Engineer: The target is a BFN domain-containing protein from Actinomycetota.

Target sequence: MIEMELVGVRVELPASAPIVLLRESTDRGLFLPIFVGSAEATSIALAMDQVEPPRPITHDLLALVIQNLDAELQRVVVTEIRDKTFFAELHIRDGNGTKKISCRPSDAIAVALRMRTPIYVADEVLQQAGYHIPDDDDDQEEHVLAEFRDFLDDITPDDFLGEAL

Starting minibinder: RRFRRLRRFLRKFGIPLDDPERVFNFFNILYIALIDSIDDEEEYEEVSERFDEFEEGLIEWLRQ

A model of the two together, with the target as the first chain:
């Protein structure tokens, strides 16, 4: 399994569900986009921005329950993909040993951010659904993002529709 | 001829034009990674607006 970091979440999209973006923690640049529900995406965004609502929302409450039962969230793992659906596990240690609890990746990520828990993805999930940003040999992610920025500055809506060029 | 800049960019990165889902995911990966790297609020808003304009065209193109 490969350790991942949360790059960002896009909550409002015009034609699709929200997207959570994970990136491999090493310098390989493998990315995993995961489509999630709106409520879960909002919860992840709140955690990323360190926004604390007046009362605990569901994922805050989940973290509190784990803590108040004297348990430890050791890690979360995106374990498999079946028919474009991602599955995850919470790995929780208590006085009786380690338990693995099946859940949605969105919920696993949301609670992991709150508890500062490592996020992992199984090798076969990255092989099936991961993206390597293509570049010239030895190019860095920063170079690709700079080219994308230039592309956005140059492209116009007319480039898609082909009218009046 | 139509979509010349889009085709050139995708070809440079080896993304097939005939796979709408892969094209959509590719640009969202780049967008999320780019916007995460921006500290300046004015630059953040400019990139966000630019991408929104681009994405409207992209979605319409992908639905053709």
């Amino acid at each position: 399994m490969i350790e991942m970091e949360l790059v960002g979440v896009r909550v409002e999209l015009p034609a699709s569900a929200p997207i959570v973006l994970l990136r491999e923690s090493t310098d390989r640049g493998l990315f995993l986009p995961i489509f999630v529900g709106s409520a879960e995406a909002t919860s992840i965004a709140l955690a990323m921005d360190q926004v604390e609502p007046p009362r605990p929302i569901t994922h805050d409450l989940l973290a509190l329950v784990i803590q108040n039962l004297d348990a430890e969230l050791q890690r979360v793992v995106v374990t498999e993909i079946r028919d474009k659906t991602f599955f995850a596990e919470l790995h929780i240690r208590d006085g009786n040993g380690t338990k693995k609890i099946s859940c949605r990746p969105s919920d696993a990520i949301a609670v992991a951010l709150r508890m500062r828990t490592p996020i992992y993805v199984a090798d076969e999930v990255l092989q099936q659904a991961g993206y390597h940003i293509p570049d010239d040999d030895d190019d860095q992610e920063e170079h690709v993002l700079a080219e994308f920025r230039d592309f956005l500055d140059d492209i116009t809506p007319d480039d898609f529709l082909g009218e009046a060029l | 001829r139509r979509f010349r800049r889009l085709r050139r960019f995708l070809r440079k990165f080896g993304i097939p034009l005939d796979d709408p889902e892969r094209v959509f995911n590719f640009f969202n990966i780049l967008y999320i990674a780019l916007i995460d790297s921006i500290d300046d609020e004015e630059e953040y808003e400019e990139v966000s607006e630019r991408f929104d304009e681009f994405e409207e065209g992209l979605i319409e193109w992908l639905r053709q």

All structures and binding effects discussed here are inferred by computation, not observed.

What happens when the binder takes F9->R, I29->L and Y31->V?

Analyst: Predicted affinity decreases sharply, so the starting design remains the baseline. Binder R9 forms a salt bridge with target D159 but gives up the contact F9 has with target F148. L29 trades target P33 for I133, and the small V31 no longer reaches target R10. Removing two aromatic rings from the interface may be the cost, though the mutations cannot be judged separately.

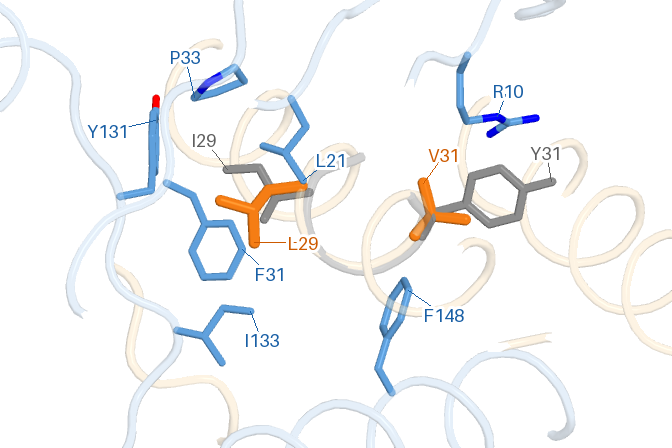
I29->L and Y31->V near target R10, P33, I133 and F148, with old side chains in gray, new ones in orange and target residues in blue. Throughout, dashed lines are the polar contacts of just the one model drawn; some don't hold up in repeat predictions, and the text doesn't count them.

Engineer: How does the mutant with K12->N, L34->Q and E55->M fare?

Analyst: It is a much poorer predicted binder. The binder loses its salt bridges from K12 to target E147 and from E55 to target R10. In its second helix, L34 lies against target L145, F148 and R149, while the polar Q34 keeps only L145. Both charge pairing and hydrophobic contact suffer, and either could matter.

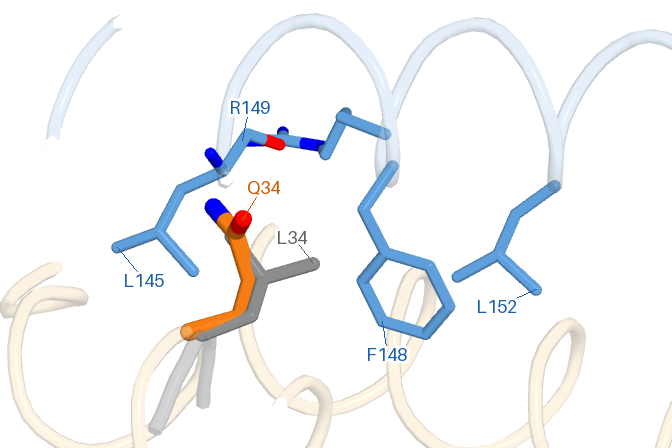
L34->Q with target L145, F148, R149 and L152.

Engineer: What about F24->V with L34->H?

Analyst: By the model, this mutant is far less likely to bind. Binder F24 touches target L13, S16 and F35, whereas V24 seems too short to hold any lasting contact. H34 keeps target F148 and R149 but loses L145, and its polar ring may suit that largely greasy patch poorly.

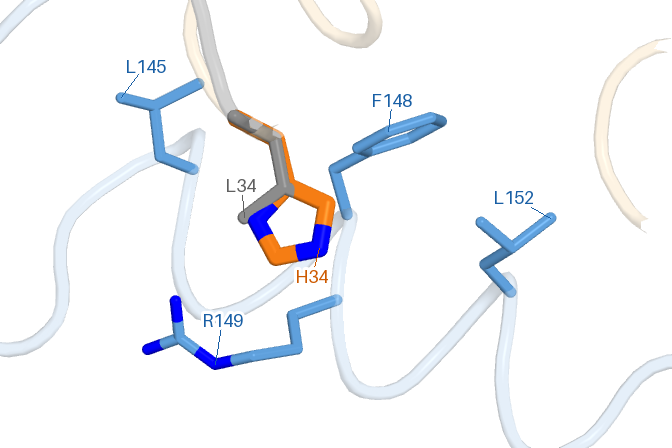
L34->H beside target L145, F148, R149 and L152.

Engineer: And F24->Y with D36->N?

Analyst: Predicted affinity increases, and this mutant becomes the baseline. Binder Y24 keeps an aromatic ring but now meets target A15 and S16, a loop where a hydroxyl could be comfortable. N36 only grazes target V7, G8 and M48. Shedding a negative charge against this acidic target may help, but the share of each mutation is unknown.

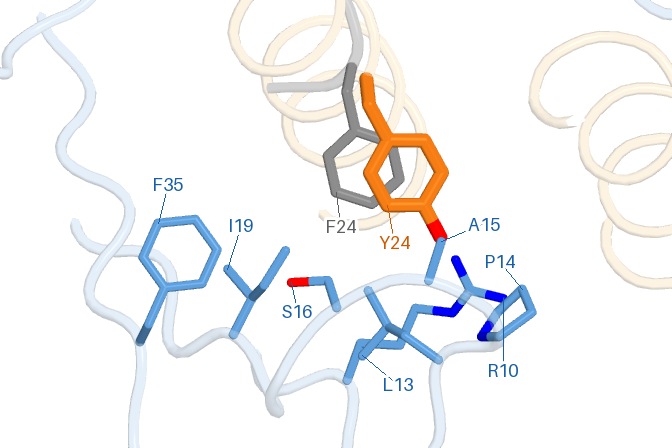
F24->Y among target L13, A15, S16 and F35.

Engineer: What do R5->K, G57->N and I59->L do on that baseline?

Analyst: They give a better predicted binder, and all three are carried forward. In the binder's first helix, K5 keeps the hydrogen bond to the backbone of target D154 and forms salt bridges with D154 and D159. In the third helix, G57 hardly reaches target F160, while N57 rests against both P157 and F160. L59 meets target P14 and A15, as isoleucine does. The added contacts plausibly help, as might replacing a flexible glycine within a helix.

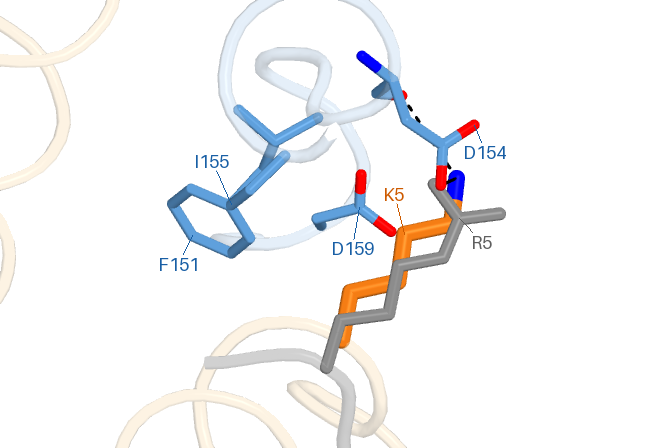
R5->K with target F151, D154, I155 and D159.

Engineer: Suppose the binder takes K5->L and F27->L.

Analyst: Predicted affinity is about the same, so the baseline stays. Binder L5 loses the salt bridges but lies against target I155 and D159, with a backbone hydrogen bond to D159. L27 merely brushes target F148, where F27 contacts both F148 and F151. New contacts nearby, including binder L6 with target F151, may compensate.

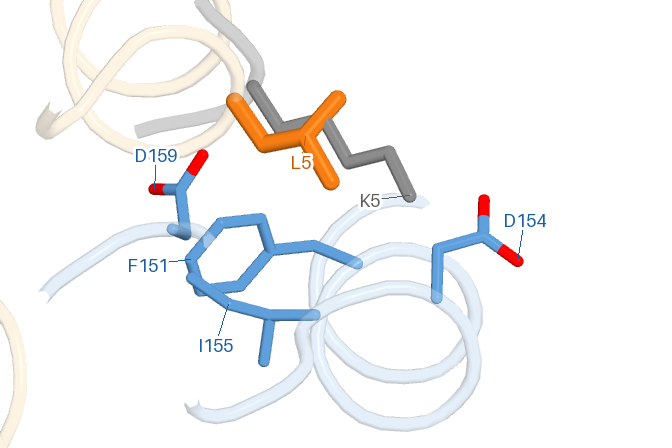
K5->L near target D154, I155 and D159.

Engineer: How about F3->Y and R22->T?

Analyst: Predicted affinity is essentially unchanged, and neither is kept. In the binder's opening loop, Y3 retains target F160, adds G162 and E163, and hydrogen-bonds to the E163 backbone. T22 touches target Y131, as R22 does. The extra contacts near the target's tail bring no net benefit in this pair.

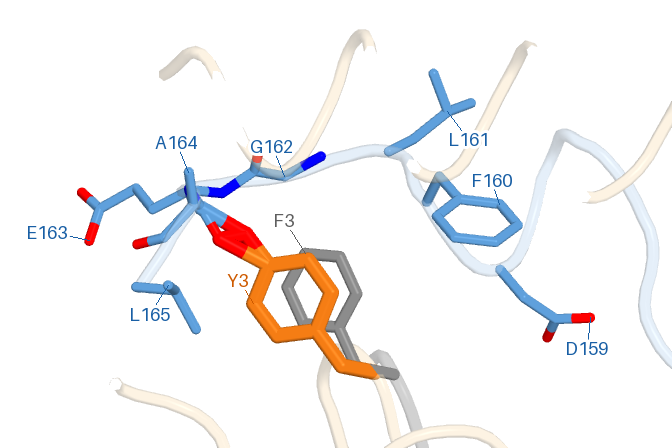
F3->Y alongside target F160, G162 and E163.

Engineer: What follows from F3->S, N28->Q and A33->L?

Analyst: The model finds this mutant about as likely to bind as the baseline, which stands. Binder S3 gives up target F160 and makes a backbone hydrogen bond with D159, while binder L6 picks up F160. Q28 preserves the hydrogen bond to target R10 and the contact with I19. L33 adds target F31 to the L145 that alanine already touches. Small gains and losses may cancel.

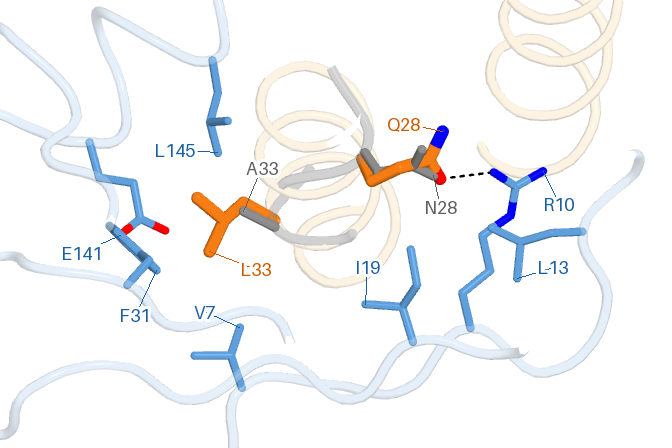
A33->L and N28->Q with target R10, I19, F31 and L145.

Engineer: And the mutant with F3->N, N25->G and F26->L?

Analyst: It is a comparable predicted binder and is not adopted. Binder N3 behaves like serine, exchanging target F160 for a backbone hydrogen bond with D159. G25 loses the hydrogen bond to target Y131, and L26 shifts from target I133 to Y131. Binder F13 and I15 gain contacts with target I133 and Y131 respectively, perhaps making up the difference.

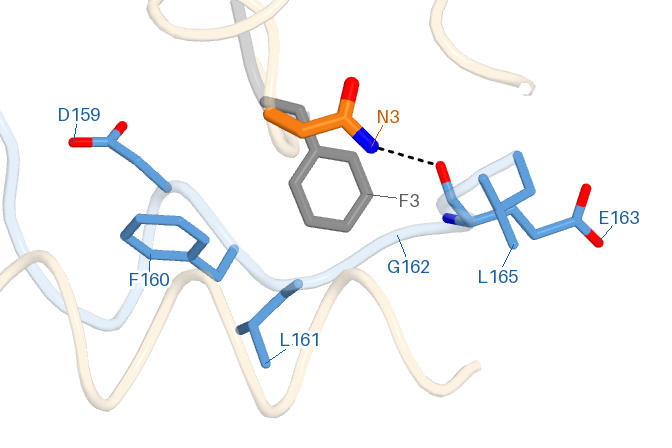
F3->N near target D159 and F160.

Engineer: What does A33->L do when paired with L58->I?

Analyst: Predicted affinity is higher, making this the new baseline. The larger binder L33 reaches target L21 and F31 as well as L145, bridging strand and helix residues. I58 keeps the contact with target F160, and the backbone of binder R4 and K5 gains hydrogen bonds to target D159. Fuller hydrophobic filling is a plausible reason, but A33->L brings no gain alongside F3->S and N28->Q, so it cannot take sole credit.

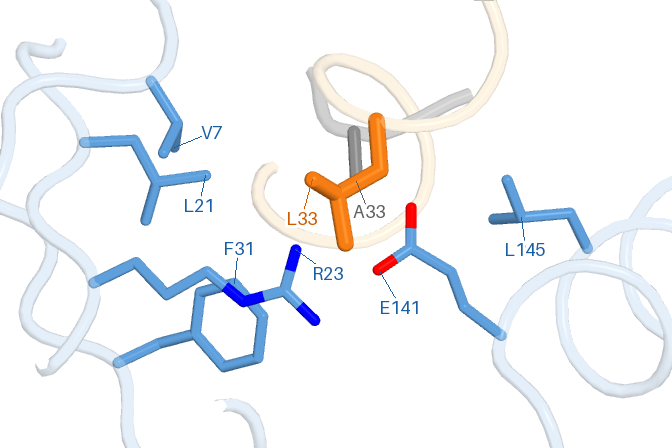
A33->L among target L21, F31 and L145.

Engineer: What is the result of L6->Y, F27->M and E43->D?

Analyst: Predicted affinity decreases steeply. Binder Y6 spreads across target F151, I155, D159 and F160, yet the backbone hydrogen bonds from binder residues 3 through 6 to D159 disappear. M27 retains target F148 and F151, and the shorter D43 keeps only the salt bridge with target R149. The bulky tyrosine may dislodge the start of the binder's first helix, although that is not tested alone.

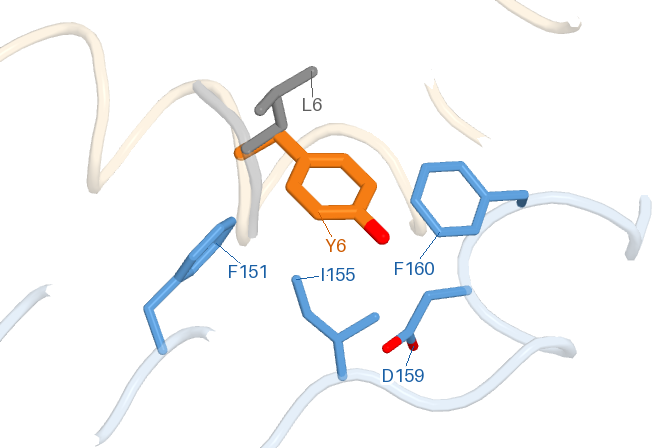
L6->Y with target F151, I155, D159 and F160.

Engineer: What about R22->F and F51->E?

Analyst: That is a far poorer predicted binder. Binder F22 still touches target Y131. In the third helix, F51 sits against target R10, F148 and L152, whereas E51 forms a salt bridge with R10 and abandons the other two. A charge pair probably cannot replace a ring in such hydrophobic surroundings. Backbone hydrogen bonds to target D159 are lost too.

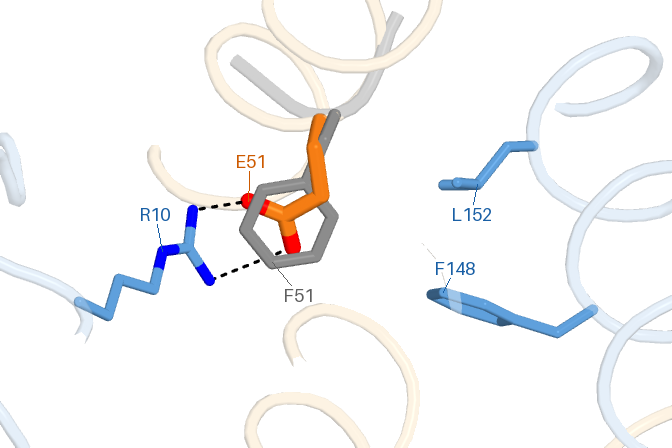
F51->E beside target R10, F148 and L152.

Engineer: How do F26->L, E43->F and L59->F turn out?

Analyst: The mutant is less likely to bind, by the model. Binder L26 only skims target Y131 and I133. F43 still touches target R149 but cannot pair with its charge, and F59 moves from target P14 to A15 and S16. Since F26->L is tolerated in another combination, the lost salt bridge and the shifted loop contact are the likelier suspects.

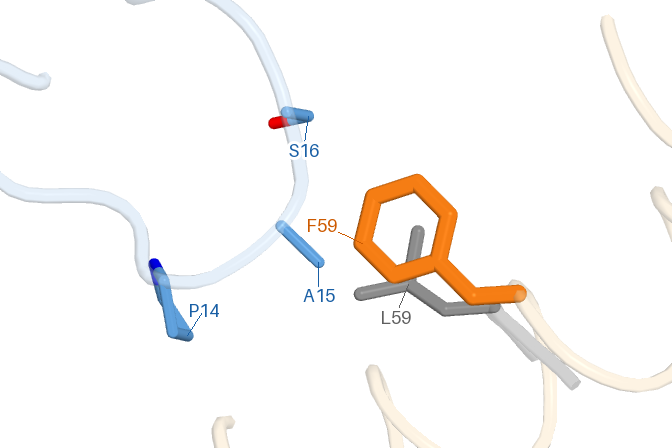
L59->F near target P14, A15 and S16.

Engineer: And N36->Y with E55->M?

Analyst: Predicted affinity is lower. Binder Y36 swaps a hydrogen bond to the backbone of target V7 for one to V9, and adds contacts with G8 and M48. M55 has no stable partner, losing target R10 and P14. The hydrogen bond from binder N28 to R10 also vanishes, as in the earlier mutant with E55->M, suggesting that the glutamate helps hold this arginine in place.

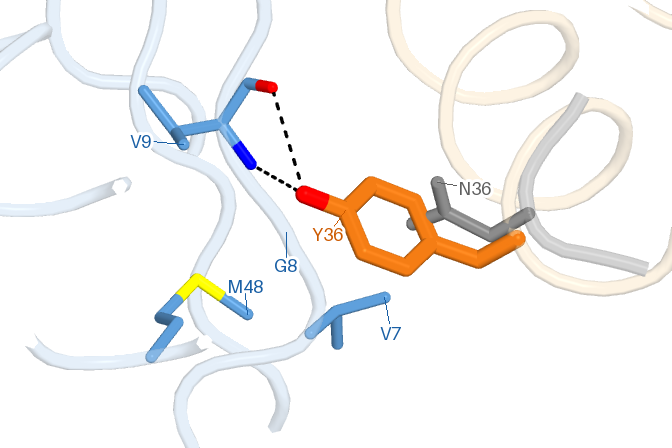
N36->Y with target V7, G8, V9 and M48.

Engineer: What happens with Y31->R and E55->Y?

Analyst: Predicted affinity decreases greatly. Binder Y31 rests against target R10, and R31 puts a like charge next to it. Meanwhile Y55 loses the salt bridge to R10 and makes no lasting contact. Repulsion combined with the loss of a countercharge is a reasonable explanation, and backbone hydrogen bonds to target D159 also disappear.

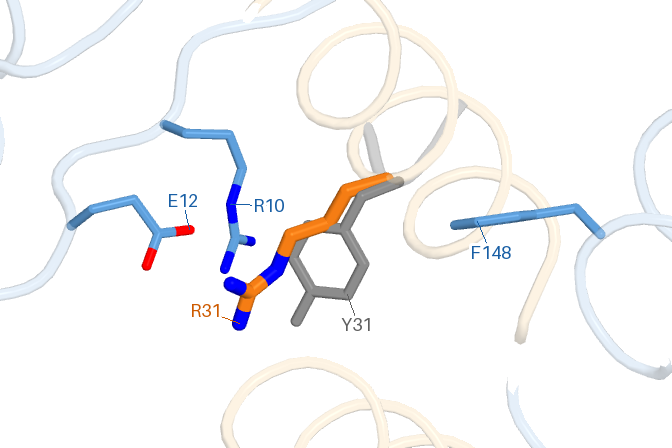
Y31->R near target R10, E12 and F148.

Engineer: What do R2->L and L34->I give?

Analyst: A much poorer predicted binder. Binder L2 touches target D159 and F160 but loses L161, G162 and the hydrogen bond to the F160 backbone. Binder F3 and R4 lose their backbone bonds to D159. I34 keeps all of leucine's partners, so its contacts explain nothing, though a beta-branched side chain is less suited to a helix. Either mutation could be responsible.

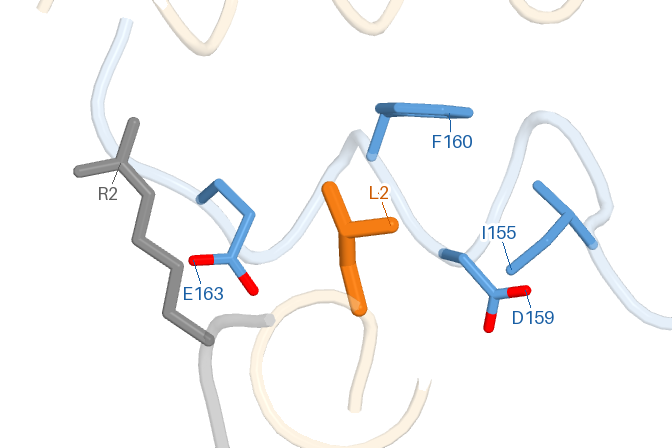
R2->L, with the old binder laid onto the new pose, near target D159, F160 and E163.

Engineer: Which design is best overall?

Analyst: The baseline carrying R5->K, F24->Y, A33->L, D36->N, G57->N, L58->I and I59->L. It is a far better predicted binder than the start, and its interface is modelled with confidence.

Final sequence: RRFRKLRRFLRKFGIPLDDPERVYNFFNILYILLINSIDDEEEYEEVSERFDEFEENILEWLRQ

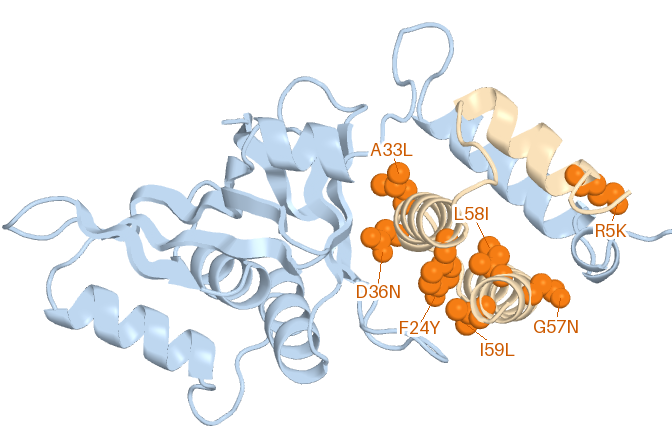
The whole final complex, with the target in pale blue, the binder in pale orange and side chains that differ from the start as orange spheres.

Engineer: What does this target want from a binder?

Analyst: With the caution that mutations always come in groups, the predictions favor hydrophobic cover for the target helix bearing L145, F148, F151 and L152. That means aromatic rings at binder 9, 51 and 54 and leucine at 34, with another leucine at 33 reaching toward target L21 and F31.

Around target R10, they favor tyrosine at binder 31, an amide at 28 and glutamate at 55. Binder 24 suits a ring beside target S16, and E43 supplies a countercharge for target R149. Near the target's acidic tail, the favored arrangement has binder R2, K5 and L6, with backbone hydrogen bonds to target D159, while binder N57 and I58 cover target F160. Binder 3 accepts varied side chains, and 5 and 27 tolerate leucine together.

The predictions argue against polar side chains at binder 34 or 51, small ones at 24 or 31, a positive charge beside target R10, and changes that leave R10 without its glutamate partner.